Mutations in a nanobody designed against a DUF4258 domain-containing protein

The target was a DUF4258 domain-containing protein from Alphaproteobacteria.

Target sequence: MEGLFVSAHANARMNQRGIRGEVVEVLFAYGRRERSSGADVYFMDRAARQRVRGAIGAKAYARLEKGLDAYLVVSNDGTLITTAKRLRRFRR

Starting nanobody, numbered sequentially along the chain: QVQLVESGGGLVQAGGSLRLSCAASGITVSNYYMAWYRQDPGKQRALVARILNLGTLVYDDSVKGRFTISRDNAKNTVHLQMNSLKPEDTAVYYCNAYDEDTGEEYWGQGTQVTVSS

Predicted starting complex, target first:
């Protein structure tokens, strides 16, 4: 599998948004991939979370679990376009 | 006692290539985010390239396509292949190791790269 590329600017924005590099790597490696308008979206569904837990173990998974509500948008050449956290709540 | 030792710097003509090496001891490079930073006089160190644990690659836009970071886990080393060098690439380059979970961070002593026109 080809690796993910991230610009230094995008890396800084990830940090500012509180999105850990480990989460980005796990989303790209194990996340569900869906194609959208010339880019791929990676996110965690239940099966993907089970894959992560199986791959890295319960201790490491517990440490990451809160962060796995993020998603990636990745261009066709493997470059991270954007990443964002999912809205935690919407009824307030 | 963690030690990062850079090598491979020097003087090179524009258009040339250099390969920087960072030999690590006291840590295992695969457990850290490994990076190369550069420092210009009077400025803060700036990220040039980083490699994350699963192989995610981070590059500054000015070096993407010209520089390649890589990791050799067997030799516990990290490299920066610098191609198509420009005078603007002249700086001191530092190896960096960072553990995102603990905040541990280590630096090498730096290696000078000088690119003549």
């Amino acid at each position: 599998m080809e690796g993910l590329f991230v610009s230094a600017h995008a890396n800084a924005r990830m940090n500012q948004r509180g999105i850990r590099g480990e989460v980005v790597e796990v989303l790209f490696a194990y996340g569900r991939r869906e194609r959208s308008s010339g880019a791929d979206v990676y996110f965690m569904d239940r099966a993907a979370r089970q894959r992560v837990r199986g791959a890295i173990g319960a201790k490491a998974y517990a440490r990451l679990e809160k962060g796995l509500d993020a998603y990636l948008v990745v261009s066709n050449d493997g470059t991270l376009i954007t990443t964002a956290k999912r809205l935690r709540r919407f009824r307030r | 006692q963690v030690q990062l030792v850079e090598s491979g710097g020097g003087l090179v003509q524009a258009g040339g290539s250099l390969r920087l090496s960072c030999a690590a001891s006291g840590i295992t490079v695969s457990n850290y985010y490994m990076a190369w930073y550069r420092q210009d006089p009077g400025k803060q160190r700036a990220l040039v390239a980083r490699i994350l644990n699963l192989g995610t690659l981070v590059y500054d836009d000015s070096v993407k396509g010209r520089f390649t970071i890589s990791r050799d886990n067997a030799k516990n080393t990290v490299h920066l292949q610098m191609n198509s060098l420009k005078p603007e690439d002249t700086a001191v380059y530092y190896c960096n190791a960072y553990d995102e979970d603990t905040g541990e961070e280590y630096w090498g002593q730096g290696t000078q790269v000088t690119v003549s026109s």

All structures and mutation effects described here came from computational prediction, not from measurement.

In the first round, modeling suggested that T56I cost the binder affinity relative to the starting design, the initial baseline. In the binder's CDR2, T56 had rested against the target's L4 and E25 and hydrogen-bonded to E25 through both backbone and side chain. The variant could not be placed reliably. Isoleucine adds bulk and removes the hydroxyl, and this round could not separate those effects.

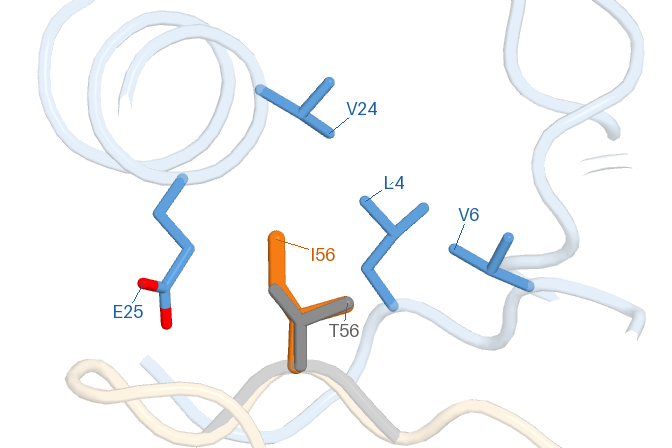
T56I with target residues L4, V6, V24 and E25, showing the old side chain in gray, the new one in orange and the target's residues in blue. Throughout, dashed lines are the polar contacts of just the one model drawn; the text counts only contacts that most of the models share.

The predicted interaction of the Y33T variant lost strength against the baseline. The binder's Y33, in CDR1, had lain against the target's G21 and hydrogen-bonded to the backbone of E22. The model found no dependable arrangement with threonine, which keeps a hydroxyl but is probably too short to deliver it to the same place.

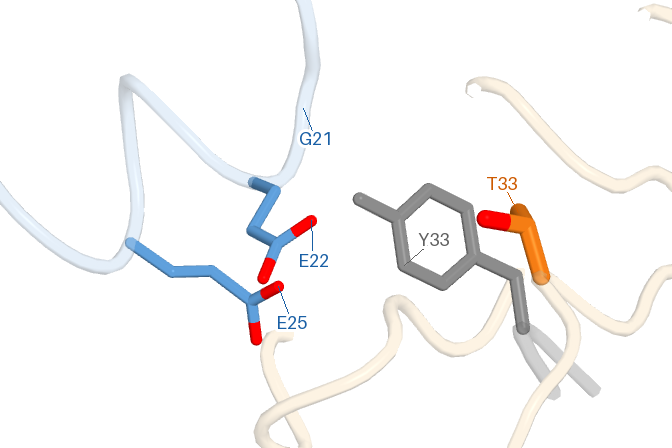
Y33T with target residues G21, E22 and E25.

Should the binder carry E100W, its affinity was expected to fall. E100, in CDR3, had lain along the target's R20, formed a salt bridge with it and hydrogen-bonded to the backbone of G21 and E22. Tryptophan left the binding mode uncertain. It removed a negative charge near the target's E22, but any relief was apparently outweighed by losing the acid's partners or adding a large ring.

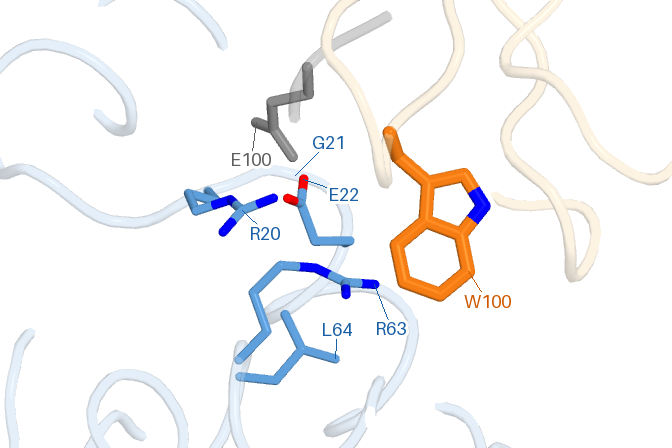
E100W with target residues R20, G21, E22, R63 and L64.

Introducing L52A brought a predicted decline in binding. The binder's L52, in CDR2, had fitted against G21 and E25 on a target helix, and the alanine variant had no trustworthy placement. Glycine leaves room for a partner's side chain to approach a helix closely, and a methyl group was probably too small to fill that space.

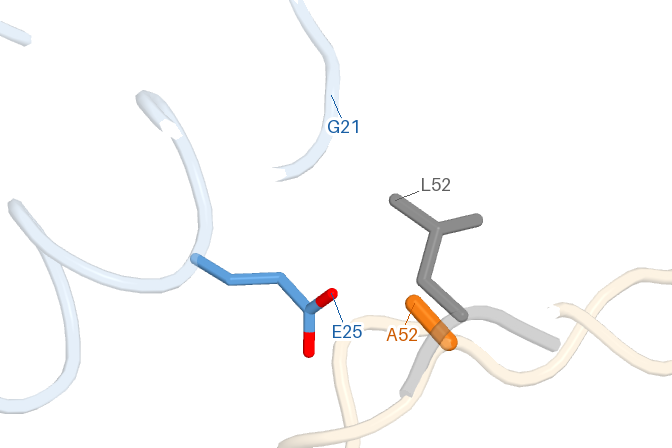
L52A with target residues G21 and E25.

If tested, L54P was expected to come out far behind the baseline. The binder's L54 had touched the target's E25 and hydrogen-bonded to it through the backbone, as had its CDR2 neighbors N53, G55 and T56. No credible complex emerged with proline. It lacks a backbone NH and restricts the chain's shape, so it plausibly disrupted the loop's hold on the glutamate.

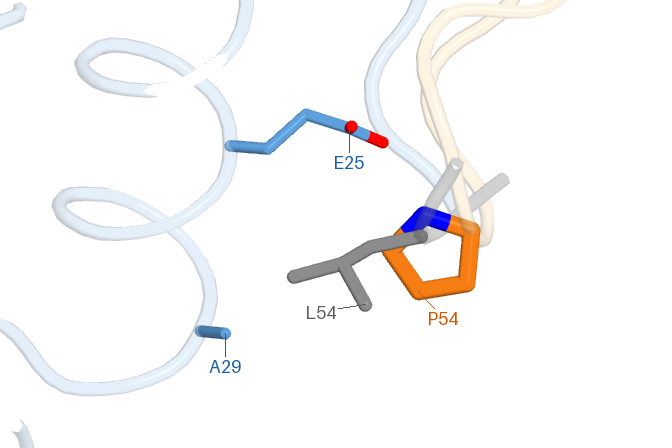
L54P, laid onto the earlier design's pose, with target residues E25 and A29.

Predicted binding after L57I was about unchanged, and the mutation was not kept. Like leucine, isoleucine at this CDR2 position sat against the target's F5 and made backbone-to-backbone hydrogen bonds with L4 and V6. Such pairing along a target strand depends mainly on the main chain, which may explain why a similar hydrophobic side chain served as well.

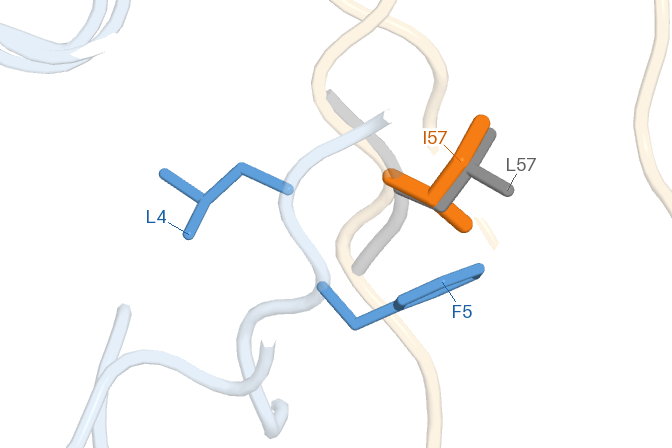
L57I with target residues L4 and F5.

Modeling suggested that the binder lost affinity upon T56N. Threonine's contacts with the target's L4 and E25 gave way to an unresolved binding mode. Asparagine can donate hydrogen bonds, so polarity alone was evidently insufficient. Together with T56I, this hinted that the site preferred threonine's compact, branched shape.

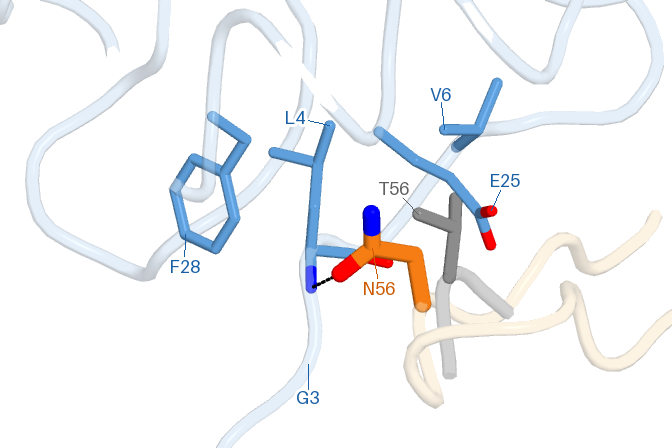
T56N with target residues G3, L4, V6, E25 and F28.

The modeled interaction of the L52K variant was much weaker than the baseline's. Where leucine had nestled against the target's G21 and E25, lysine yielded no reliable complex. A positive charge might seem suited to E25, but the binder's CDR2 already surrounded that glutamate with hydrogen bonds. As with L52A, the likelier need was a well-fitted nonpolar side chain.

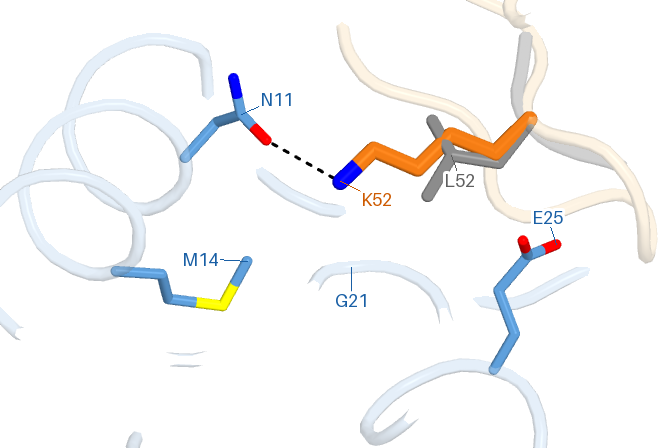
L52K with target residues N11, M14, G21 and E25.

With Y33D in the binder, affinity was predicted to fall. The variant's position on the target was uncertain, so no new contacts could be assigned. Aspartate lacks the ring that had covered the target's G21 and the reach that had allowed the bond to E22's backbone. Its charge may also have been unwelcome near the target's E22 and E25.

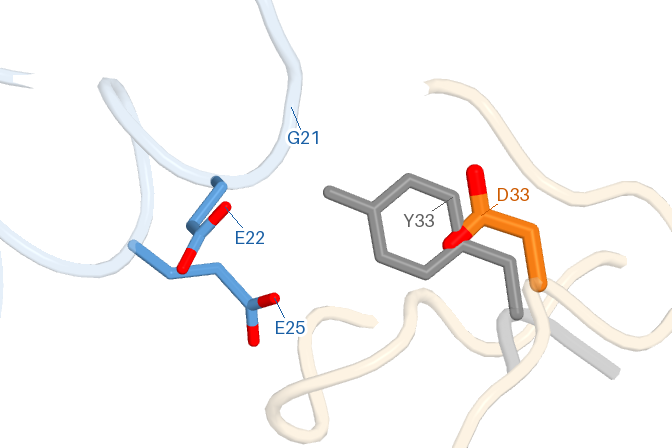
Y33D with target residues G21, E22 and E25.

Introducing E100S gave a decline in computed binding, again without a well-defined complex. Serine is small and neutral, and cannot replace the salt bridge to the target's R20. Since both a small and a large replacement had scored below glutamate, the shared loss of the carboxylate was the simplest explanation.

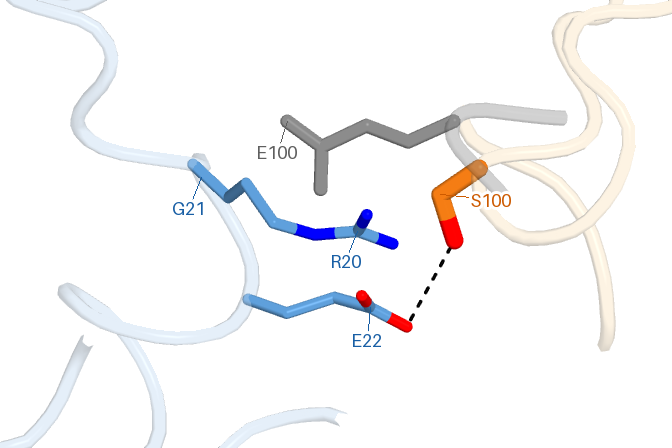
E100S with target residues R20, G21 and E22.

In a test, R50K was predicted to come out ahead of the baseline, and it was carried forward. The binder's R50, in CDR2, had hydrogen-bonded to the target's N11, and lysine did the same. The contacts therefore did not explain the gain, although a slimmer group of the same charge may have been easier to accommodate.

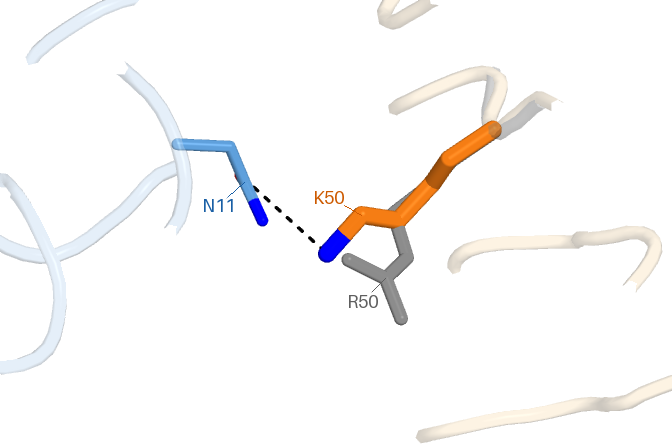
R50K with target residue N11.

Binding after L54F, made on the new baseline, was predicted to be reduced, and the mutation was dropped. Phenylalanine preserved the backbone hydrogen bond and side-chain contact with the target's E25, and also reached V26 and A29. Covering more of the helix thus brought no benefit. The rigid ring may have fitted awkwardly, but the contacts showed no clear cause.

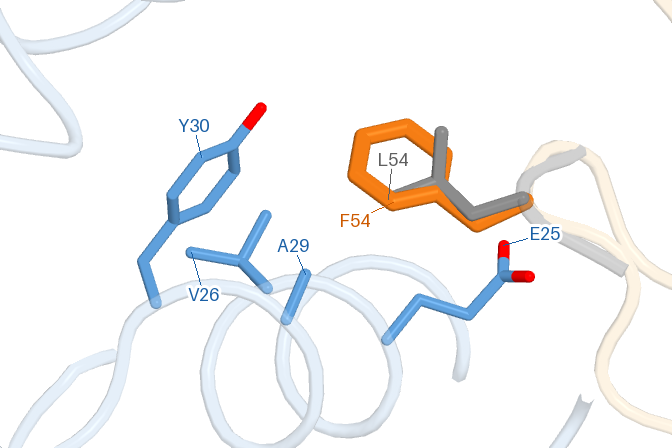
L54F with target residues E25, V26, A29 and Y30.

Modeling suggested that the binder gained affinity upon L54R, which joined R50K in the baseline. Arginine kept leucine's backbone hydrogen bond and side-chain contact with the target's E25, and no new salt bridge appeared. One possible reason was that a flexible, positive side chain suited the surface around the target's acidic E22 and E25 better than leucine or phenylalanine did.

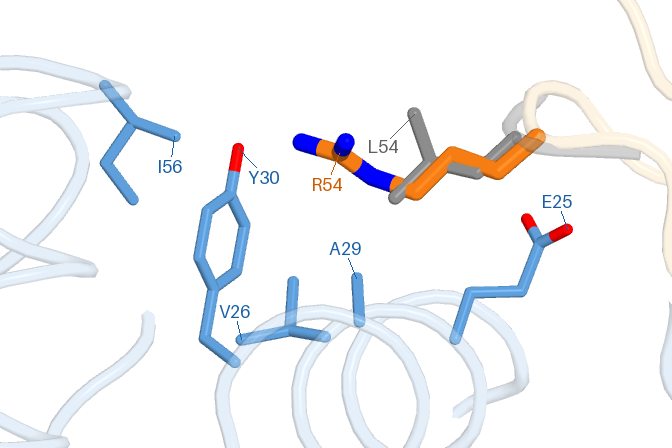
L54R with target residues E25, V26, A29, Y30 and I56.

The predicted interaction of the Y59L variant gained strength over the baseline, so this mutation was also retained. At this CDR2 position, leucine matched tyrosine in lying against the target's F5 and in pairing its backbone with that of V6 and A8. The aromatic ring and hydroxyl were apparently dispensable, though the unchanged contacts did not reveal why leucine did better.

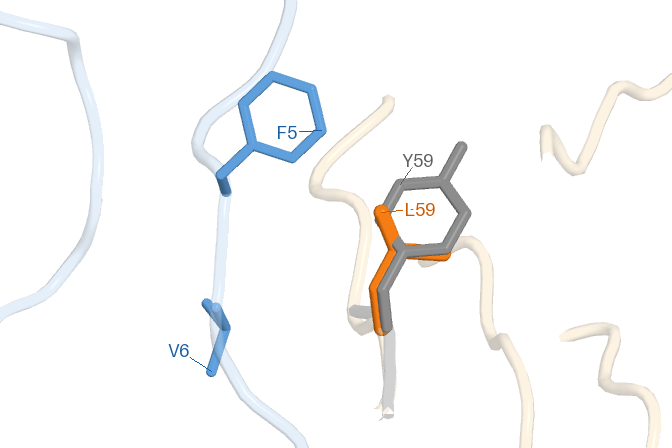
Y59L with target residues F5 and V6.

Should the binder carry T56V, its affinity was expected to hold roughly steady, and the baseline kept threonine. Valine maintained contact with the target's L4 and E25 and the backbone bond to E25, but lost the side-chain hydrogen bond. Elsewhere, the binder's framework K64 regained a hydrogen bond to the target's T79 that the starting design had made. Valine is nearly threonine's shape, so the result suggested that fit mattered more than the hydroxyl, although isoleucine and asparagine had been tried on an earlier baseline.

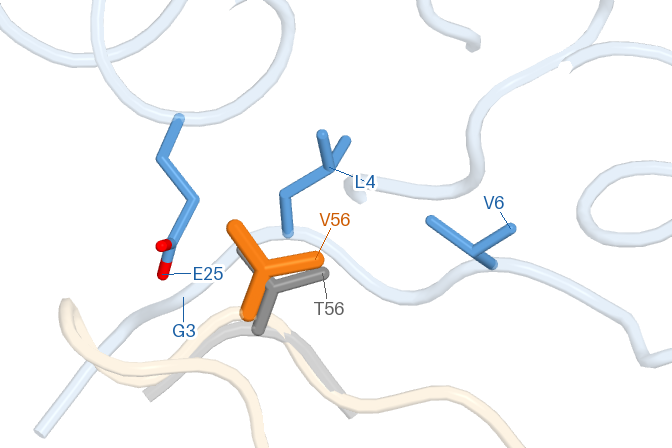
T56V with target residues G3, L4, V6 and E25.

Introducing Y33H produced a large predicted decline in binding, and it was not adopted. Tyrosine had hydrogen-bonded to the backbone of the target's E22, whereas histidine only grazed G21 and E25. The binder's N53 also lost its backbone bond to the target's E25, while its R54 gained a salt bridge with E22 and contact with V26. Those additions evidently did not compensate. All the replacements tried at position 33 were shorter than tyrosine, which suggested that its reach mattered.

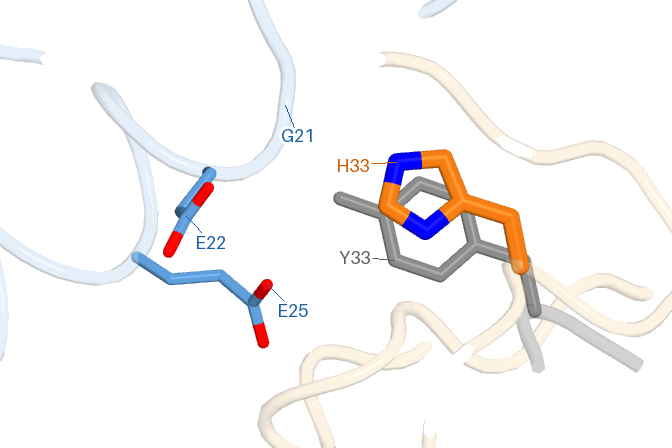
Y33H with target residues G21, E22 and E25.

The best design combined R50K, L54R and Y59L. It was predicted to bind far better than the starting nanobody, with a confidently modeled interface.

Final sequence: QVQLVESGGGLVQAGGSLRLSCAASGITVSNYYMAWYRQDPGKQRALVAKILNRGTLVLDDSVKGRFTISRDNAKNTVHLQMNSLKPEDTAVYYCNAYDEDTGEEYWGQGTQVTVSS

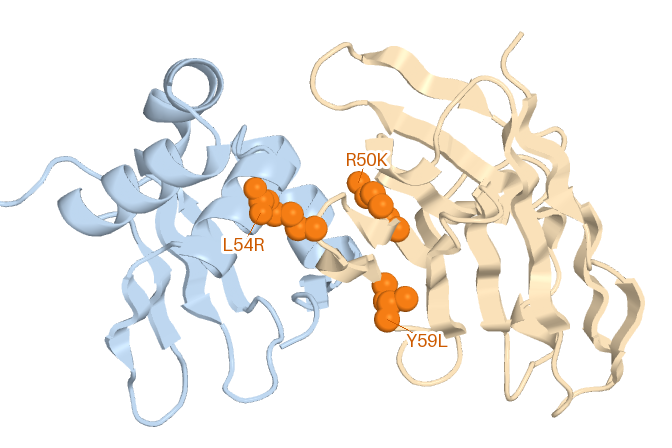
The whole final complex, with the target in pale blue, the binder in pale orange and the side chains that differ from the start as orange spheres.

The predictions favored a binder that held the target's E25 with the backbone of CDR2 residues 53 to 56 and paired residues 57 and 59 with the target's backbone from L4 to A8. The binder's V58 lay against the target's V6 and N11. Beside the target's F5, aliphatic side chains served well, with leucine or isoleucine at binder position 57 and leucine at 59. Position 56 called for a small branched residue, threonine or valine, and position 52 for leucine against the target's G21 and E25. Arginine was preferred at binder position 54 and lysine at 50, although neither gain was traced to a new contact and K50's bond to the target's N11 was absent from the final model.

Outside CDR2, the predictions favored tyrosine at binder position 33 to reach the backbone of the target's E22, and glutamate at 100 to pair with R20. The binder's D101 formed salt bridges with the target's R20 and R63 but was never varied. The changes to avoid, by these predictions, were proline or phenylalanine at binder position 54, alanine or lysine at 52, isoleucine or asparagine at 56, shorter side chains at 33 and removal of the acid at 100.